User: My target is a DUF4156 domain-containing protein from Gammaproteobacteria, possibly a single domain of it: MKFLLVLILILLTGCASRTPDPSPNAIFGKPPHLWSGQKMLTQSPEACARKGVEVLKSLSFIGVVKNGNYVYGTLLANRAAVKCIPNGSDTFVYAAVAGPDVKQVERLRNEIVWRL

The starting design is an 88-residue minibinder: DEEEEDDEDVDEEAVQEVLDAVMKKLDKAIKKLKDPNATIEIDVKVPESIVGSSRFLLELMDAIGDEPKEKAPGYKGPIKITMHKVKN

Computed backbone of the complex, before any changes:
């Protein structure tokens, strides 16, 4: 898989548009920082997860996947996840960002939590 | 039959050891919380073989997401994890 991604990057030499983000192993030359945040929402867990998709996309994350109530995506070297956990009539939403630049990690985590 | 297996299993034992270490530190920090908005800061050593793995990062994010809900449902502050690469 990693080797296939390298081959895809080579093929994209002819395309001016930037390649899809490379594998996480190729980007993370530095130890990542992980910062989380959480919130209580009155939305259902399903509505929370759909909002998570919208939030990540609004911040230009790509490869956004919703797997039930767990949503994740990629922005350059950053990974983000949003998890919507049922809590009675409320939803506990958890968001985290991991990446090599702590200032970007903090900024993205703040933006995600504020928009949820 | 390819020379490269990019589907190499992440060392699950190493992943579990790091998860356990983080959760142990998180449990201690939660028990000592006085301010539900306080920052919990965790430093953890992560083997080089797993530190860049998306699987590891997603498993870590998933695991720490459940902990405040279960053990400190009023906690709203950030959890910050700084990872330090180690050779083993």
């Amino acid at each position: 898989m990693k080797f296939l991604l390298v081959l895809i990057l080579i093929l994209l030499t002819g395309c001016a548009s930037r390649t899809p983000d490379p594998s996480p192993n190729a980007i993370f030359g530095k130890p990542p920082h992980l910062w989380s945040g959480q919130k209580m929402l009155t939305q259902s867990p399903e509505a929370c997860a759909r909002k998570g998709v919208e939030v990540l996309k609004s911040l230009s994350f790509i490869g956004v996947v919703k797997n039930g109530n767990y949503v994740y995506g990629t922005l350059l070297a950053n990974r983000a996840a949003v998890k919507c956990i049922p809590n009675g009539s409320d939803t506990f939403v958890y968001a985290a960002v991991a990446g090599p630049d702590v200032k970007q990690v903090e900024r993205l985590r703040n933006e995600i939590v504020w928009r949820l | 039959d390819e020379e490269e297996e990019d589907d190499e299993d992440v060392d699950e034992e190493a992943v579990q050891e790091v998860l356990d270490a983080v959760m142990k530190k998180l449990d201690k920090a939660i028990k000592k919380l006085k301010d539900p908005n306080a920052t919990i800061e965790i430093d953890v050593k992560v083997p080089e073989s797993i530190v860049g793995s998306s699987r590891f990062l997603l498993e870590l994010m998933d695991a720490i997401g459940d902990e405040p809900k279960e053990k400190a449902p009023g906690y709203k502050g950030p959890i910050k994890i700084t990872m330090h690469k180690v050779k083993n």

How does it sit?

Model: Every structure and effect on binding here comes from computation, not experiment. The binder's second strand pairs with a target strand, I79 and I81 making backbone hydrogen bonds to target S36 and L34. Its second helix lies across the target's sheet, with M61 in a largely hydrophobic patch and D62 and D66 forming salt bridges to target K83.

User: What about swapping the binder's T to S at position 82 and M to W at position 83?

Model: On the second strand, T82 grazes target H33, and M83 rests against target P32 and L34. Predicted binding is much weaker. W83 also reaches target P31, but binder M61, I64 and I81 each lose some packing. The bulky indole may unsettle the interface, though this candidate cannot separate the swaps.

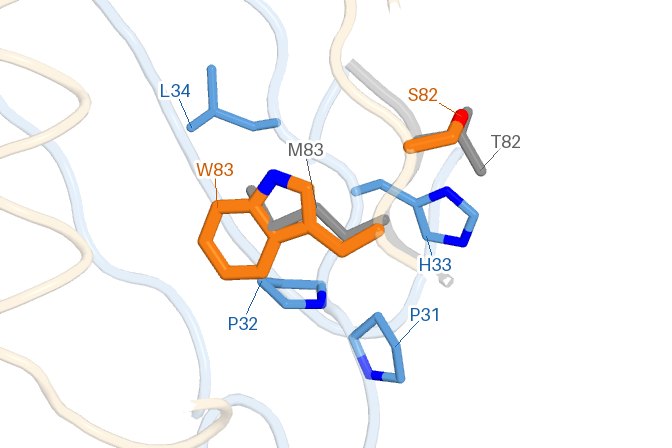
M to W at position 83 and T to S at position 82, old side chains gray and new orange, with target P31 through L34 in blue. Dashes in these pictures mark polar contacts in a single prediction; the text follows the consensus of the predictions, so the two can differ.

User: And K to T at position 80 with I to F at position 81?

Model: K80 lies against target W35, while I81 both pairs with and packs against target L34. These swaps are predicted to diminish binding greatly. No reliable pose emerges, so disrupted strand pairing is only a guess.

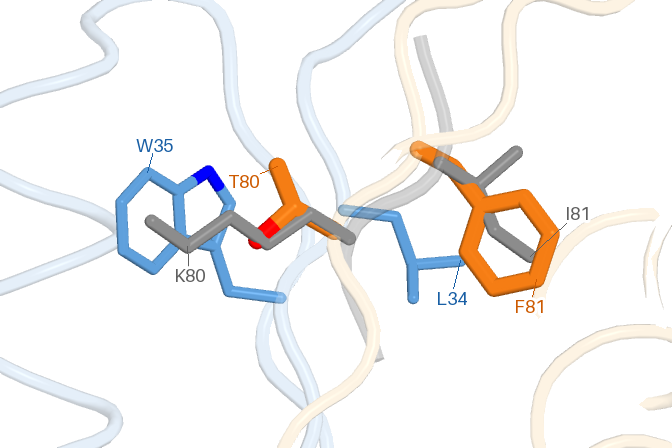
I to F at position 81 and K to T at position 80, beside target L34 and W35.

User: How about D to S at position 6 and G to H at position 65?

Model: D6, in a loop, has no lasting target contact; helical G65 skims target I85, F92 and Y94. The combination is predicted to be deleterious. H65 meets target Y94, while binder M61 slips from target V97 and A98, suggesting that added bulk props the helix away.

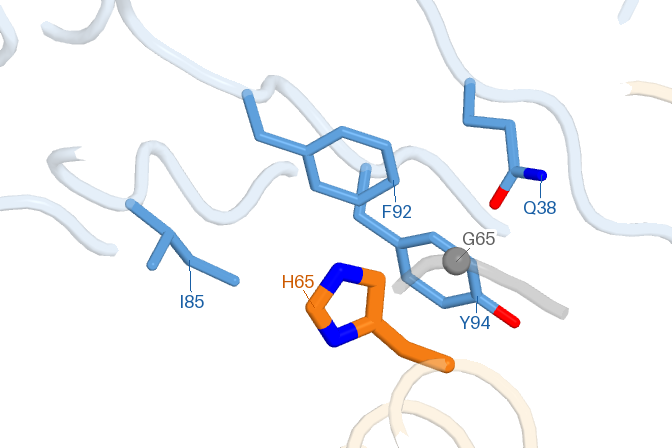
G to H at position 65, near target I85, F92 and Y94.

User: M to Y at position 61, plus P to Y at position 78?

Model: M61 nestles among target L34, R79, A81, A96, V97 and A98; loop residue P78 brushes target S36 and R109. Predicted binding is weaker. Y78 packs against target R109, and Y61 hydrogen-bonds to the backbone of target R79 but loses V97 and A98. A rigid ring may fit this patch less well than flexible methionine.

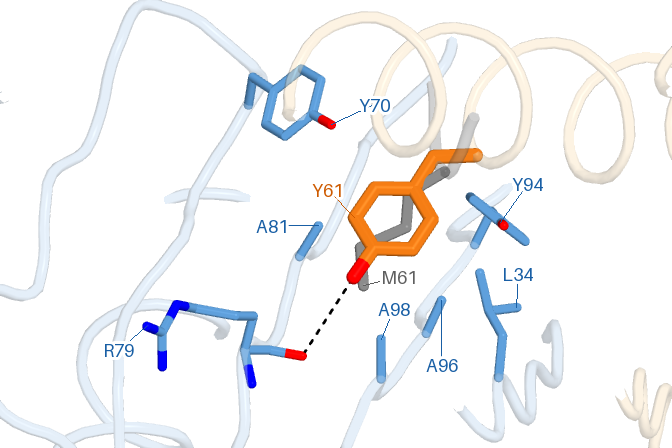
M to Y at position 61, amid target L34, R79, A81 and A96.

User: What if P to Y at position 78 comes with D to M at position 6?

Model: Again, P78 lightly touches target S36 and R109, and D6 has no steady partner. This candidate is predicted to be neutral. Y78 covers target S36, G37 and R109, while M6 stays free. Tyrosine seems tolerated here, pointing to Y61 as the previous candidate's problem.

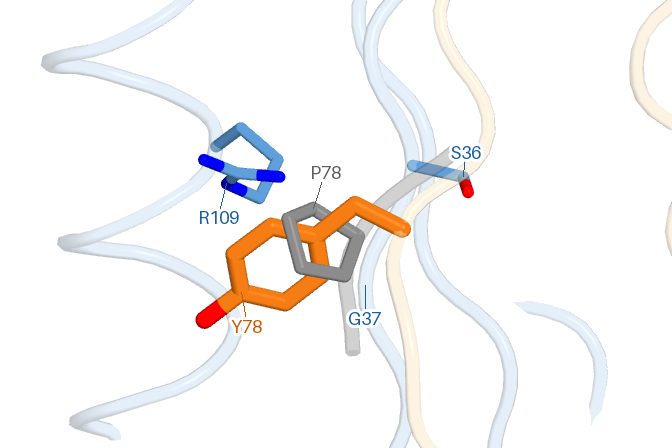
P to Y at position 78, with target S36, G37 and R109.

User: What does V to P at position 51 do?

Model: V51 sits in a loop, just reaching target P32. The swap is predicted to diminish binding. P51 makes no lasting contact, and its ring may restrict the loop unfavorably.

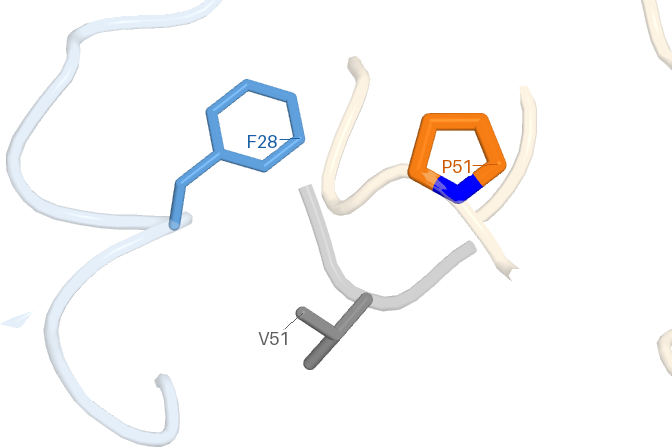
V to P at position 51 near target F28, with the old binder overlaid on the new pose.

User: And P to Q at position 78 with M to D at position 83?

Model: P78 skims target S36 and R109; M83 leans on target P32 and L34. Predicted binding is far weaker, with no dependable pose. A carboxylate would plausibly suit those nonpolar neighbors of position 83 poorly, but neither swap is isolated.

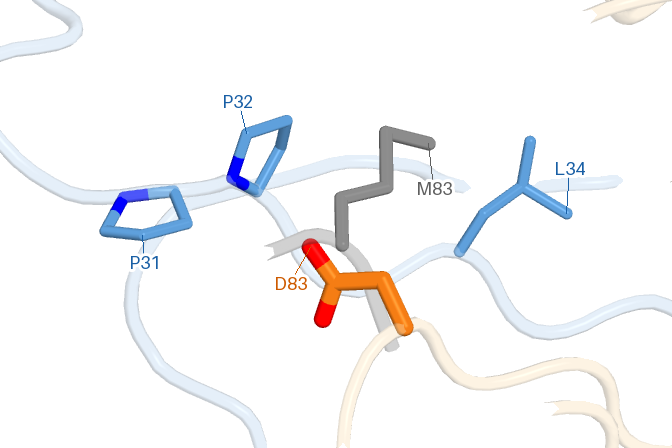
M to D at position 83, overlaid on the earlier pose beside target P31, P32 and L34.

User: What about T to S at position 82 alone?

Model: T82 only grazes target H33. Predicted binding is essentially unchanged. S82 brushes target P32 and H33, so the methyl group seems dispensable, which implicates W83 in the first candidate's loss.

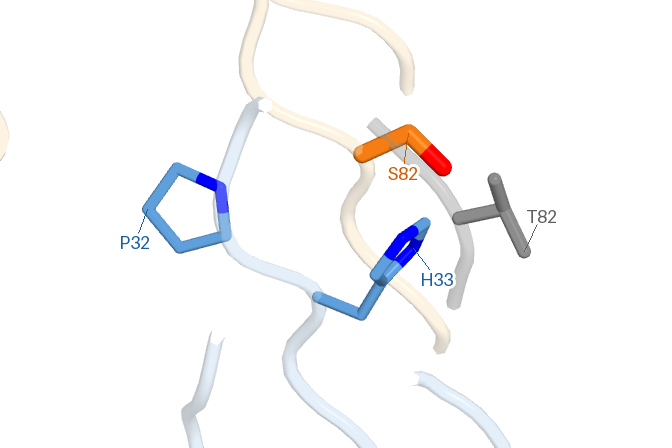
T to S at position 82, next to target P32 and H33.

User: L to M at position 58, together with K to T at position 80?

Model: Helical L58 packs against target Y72 and hydrogen-bonds through its backbone to target Y70; K80 contacts target W35. The pair is predicted to be deleterious. Those contacts all persist, so they don't explain the loss.

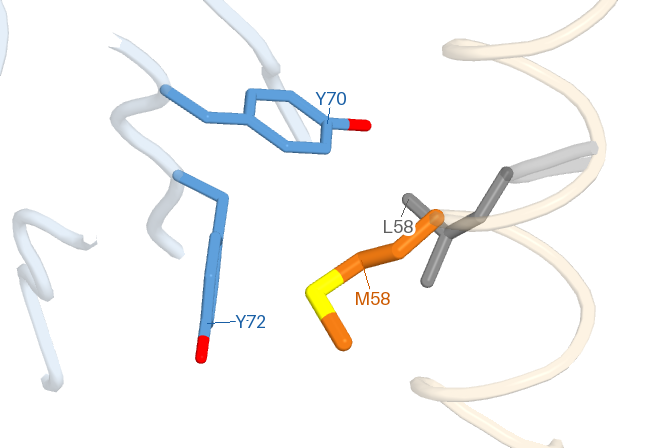
L to M at position 58, beside target Y70 and Y72.

User: How does G to N at position 52 fare?

Model: This loop glycine lightly touches target P24, N25 and F28. The swap is predicted to boost binding, making this the best design so far. N52 instead brushes target K30, P32 and R79. Such faint contacts explain little; perhaps asparagine steadies the loop.

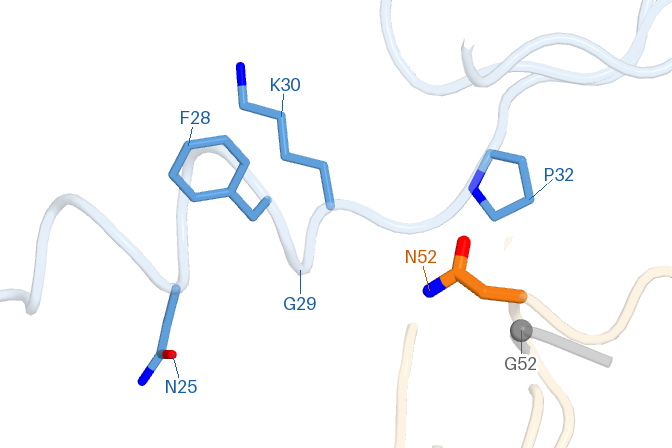
G to N at position 52, near target N25, F28, K30 and P32.

User: Keeping N52, what about M to F at position 61 and I to W at position 81?

Model: M61 contacts target L34, R79, A81 and A96, and I81 also rests on target L34. Predicted binding is much weaker. No trustworthy pose results; aromatic rings converging on that leucine may overcrowd it.

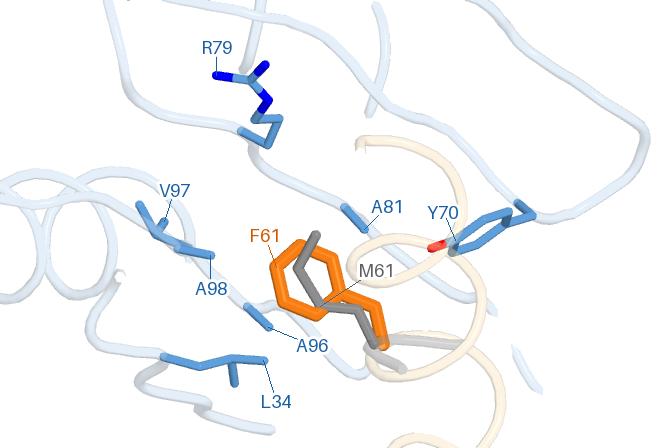
M to F at position 61, overlaid on the earlier pose among target L34, A81 and A96.

User: And L to K at position 60 with M to I at position 61?

Model: Both helix residues touch target L34, with M61 extending to target R79, A81 and A96. This candidate is predicted to be strongly deleterious, and its placement is uncertain. Either charge beside the leucine or branching near the helix backbone could be responsible.

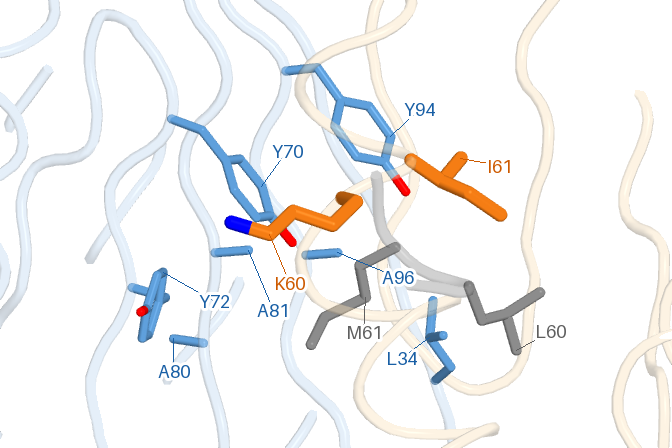
M to I at position 61 and L to K at position 60, overlaid on the earlier pose near target L34, A81 and A96.

User: What about K to Y at position 69 and K to P at position 85?

Model: Helical K69 lies along target I85, N87 and F92; K85, on the second strand, hydrogen-bonds to the backbone of target G29. Predicted binding is stronger, and both swaps join the best design so far. Y69 packs against target F92 and hydrogen-bonds to target Q38, while P85 rests on target P31. Either pairing of rings might supply the gain.

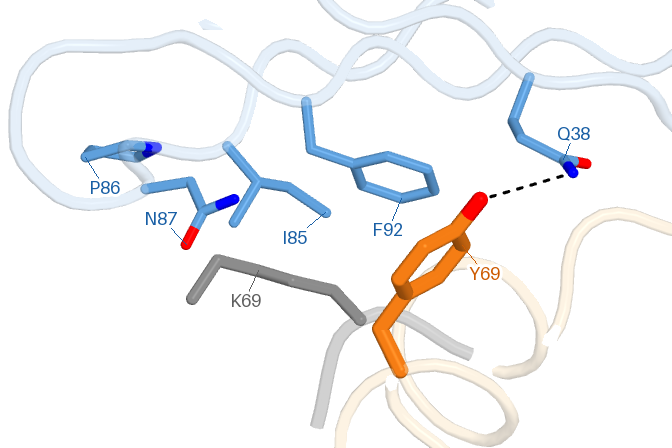
K to Y at position 69, with target Q38, I85, N87 and F92.

User: M to L at position 23?

Model: M23, in the first helix, has no lasting target contact. The swap is predicted to be neutral. L23 likewise stays off the interface, probably making this conservative exchange harmless.

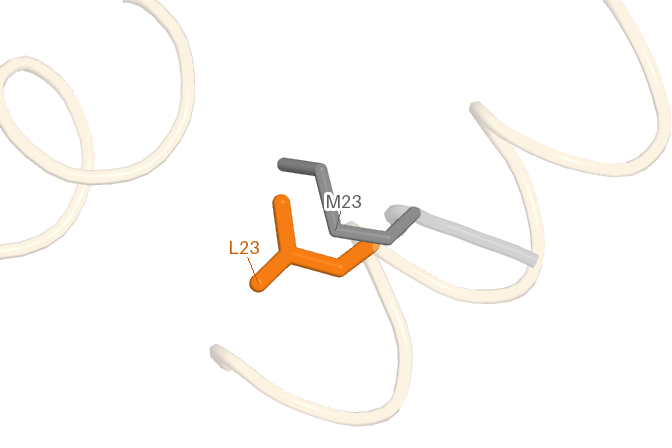
M to L at position 23, with no target residue close enough to draw.

User: How about L to R at position 60?

Model: L60 packs against target L34. Arginine is predicted to diminish binding sharply. R60 finds no steady partner, the pose shifts, and hydrogen bonds to target R79 and Y70 disappear. Together with the lysine candidate, this suggests that positive charge is a poor substitute for leucine packing here.

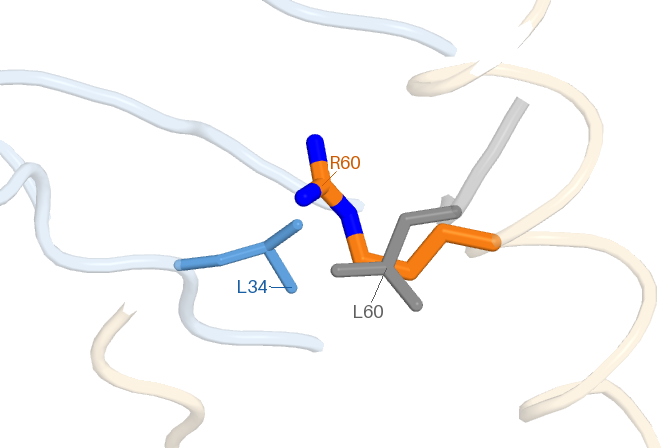
L to R at position 60, beside target L34.

User: And N to I at position 52?

Model: In the best design so far, N52 grazes target F28 and P32. Predicted binding is far weaker. I52 packs against target I27 and P32, but binder D62 loses its backbone hydrogen bond to target K83. The loop may need a conformation that glycine and asparagine adopt more readily than branched isoleucine.

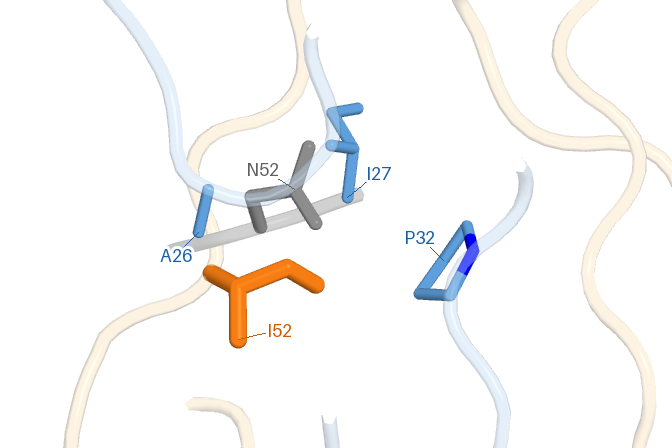
N to I at position 52 near target A26, I27 and P32, with the old binder overlaid on the new pose.

User: What does L to F at position 58 do?

Model: L58 touches target Y72, its backbone bonded to target Y70. Predicted binding stays about the same. F58 keeps both and adds target G73 and R79, so broader contact here apparently brings no net gain. L58 stays.

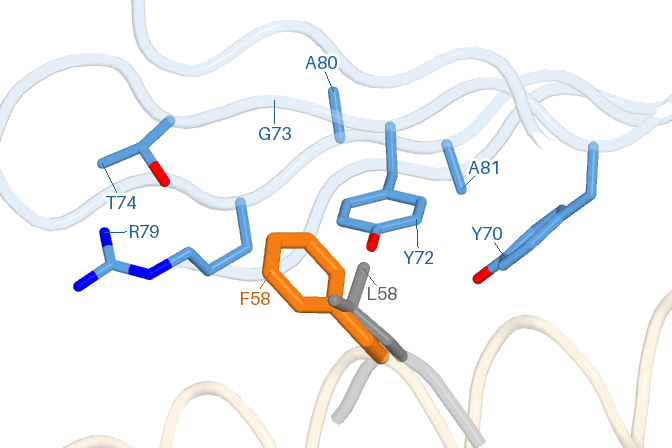
L to F at position 58, among target Y70, Y72, G73 and R79.

User: G to V at position 65?

Model: G65 skims target I85 and Y94. Valine is predicted to be deleterious. It packs against target Y94, while binder D62 loses its packing with target Y70 and its backbone bond to target K83. As with histidine, a side chain here may keep the helix from settling close.

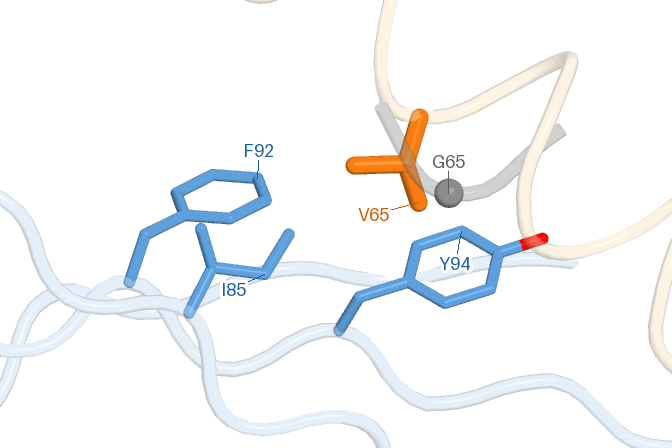
G to V at position 65, facing target I85, F92 and Y94.

User: What about D to N at position 62 and P to L at position 68?

Model: Both are in the second helix. D62 touches target Y70 and holds target K83 by a salt bridge and a backbone hydrogen bond; P68 has no steady contact. The pair is predicted to be beneficial and is carried forward. N62 packs against and hydrogen-bonds to target Y70 and K83, while L68 reaches target F92 and Y94. Covering those aromatics, relieving the helix of a proline or rearranging the polar contacts could each contribute.

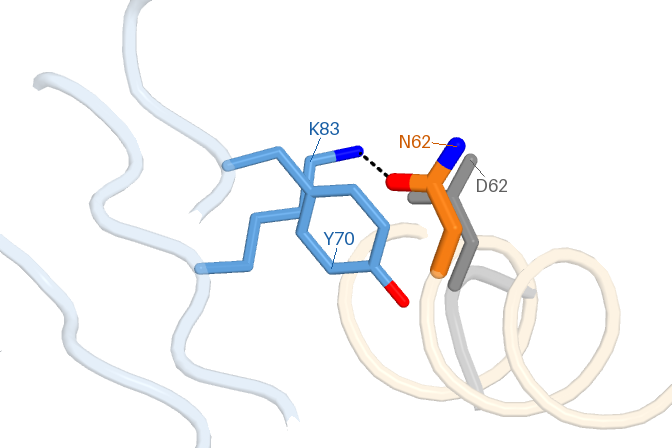
D to N at position 62, beside target Y70 and K83.

User: Which design is best overall?

Model: That last candidate, with far stronger predicted binding than the start: DEEEEDDEDVDEEAVQEVLDAVMKKLDKAIKKLKDPNATIEIDVKVPESIVNSSRFLLELMNAIGDELYEKAPGYKGPIKITMHPVKN

It carries G to N at position 52, D to N at position 62, P to L at position 68, K to Y at position 69 and K to P at position 85. Its interface is confidently modelled.

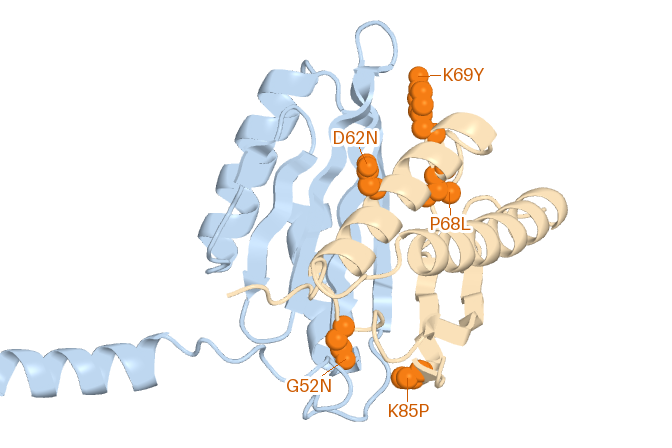
The final complex, with the target pale blue, the binder pale orange and side chains differing from the start as orange spheres.

User: So what does this target want from a binder?

Model: The predictions favor a strand pairing with target S36, L34 and P32 through binder I79, I81 and M83, beside a helix lying close to the sheet. Around target L34, they favor nonaromatic hydrophobic side chains: binder L60, M61, I81 and M83. Candidates bringing charge or aromatic rings to those positions all have weaker predicted binding, although most carry another swap too.

They also favor asparagine at binder position 52 and, as pairs, Y69 with P85 and N62 with L68. These pairs put nonpolar surface against target F92, Y94 and P31, and a hydrogen-bonding amide by target K83. The predictions argue against proline at binder position 51, isoleucine at 52 and bulk at 65, where glycine appears to let the helix sit close.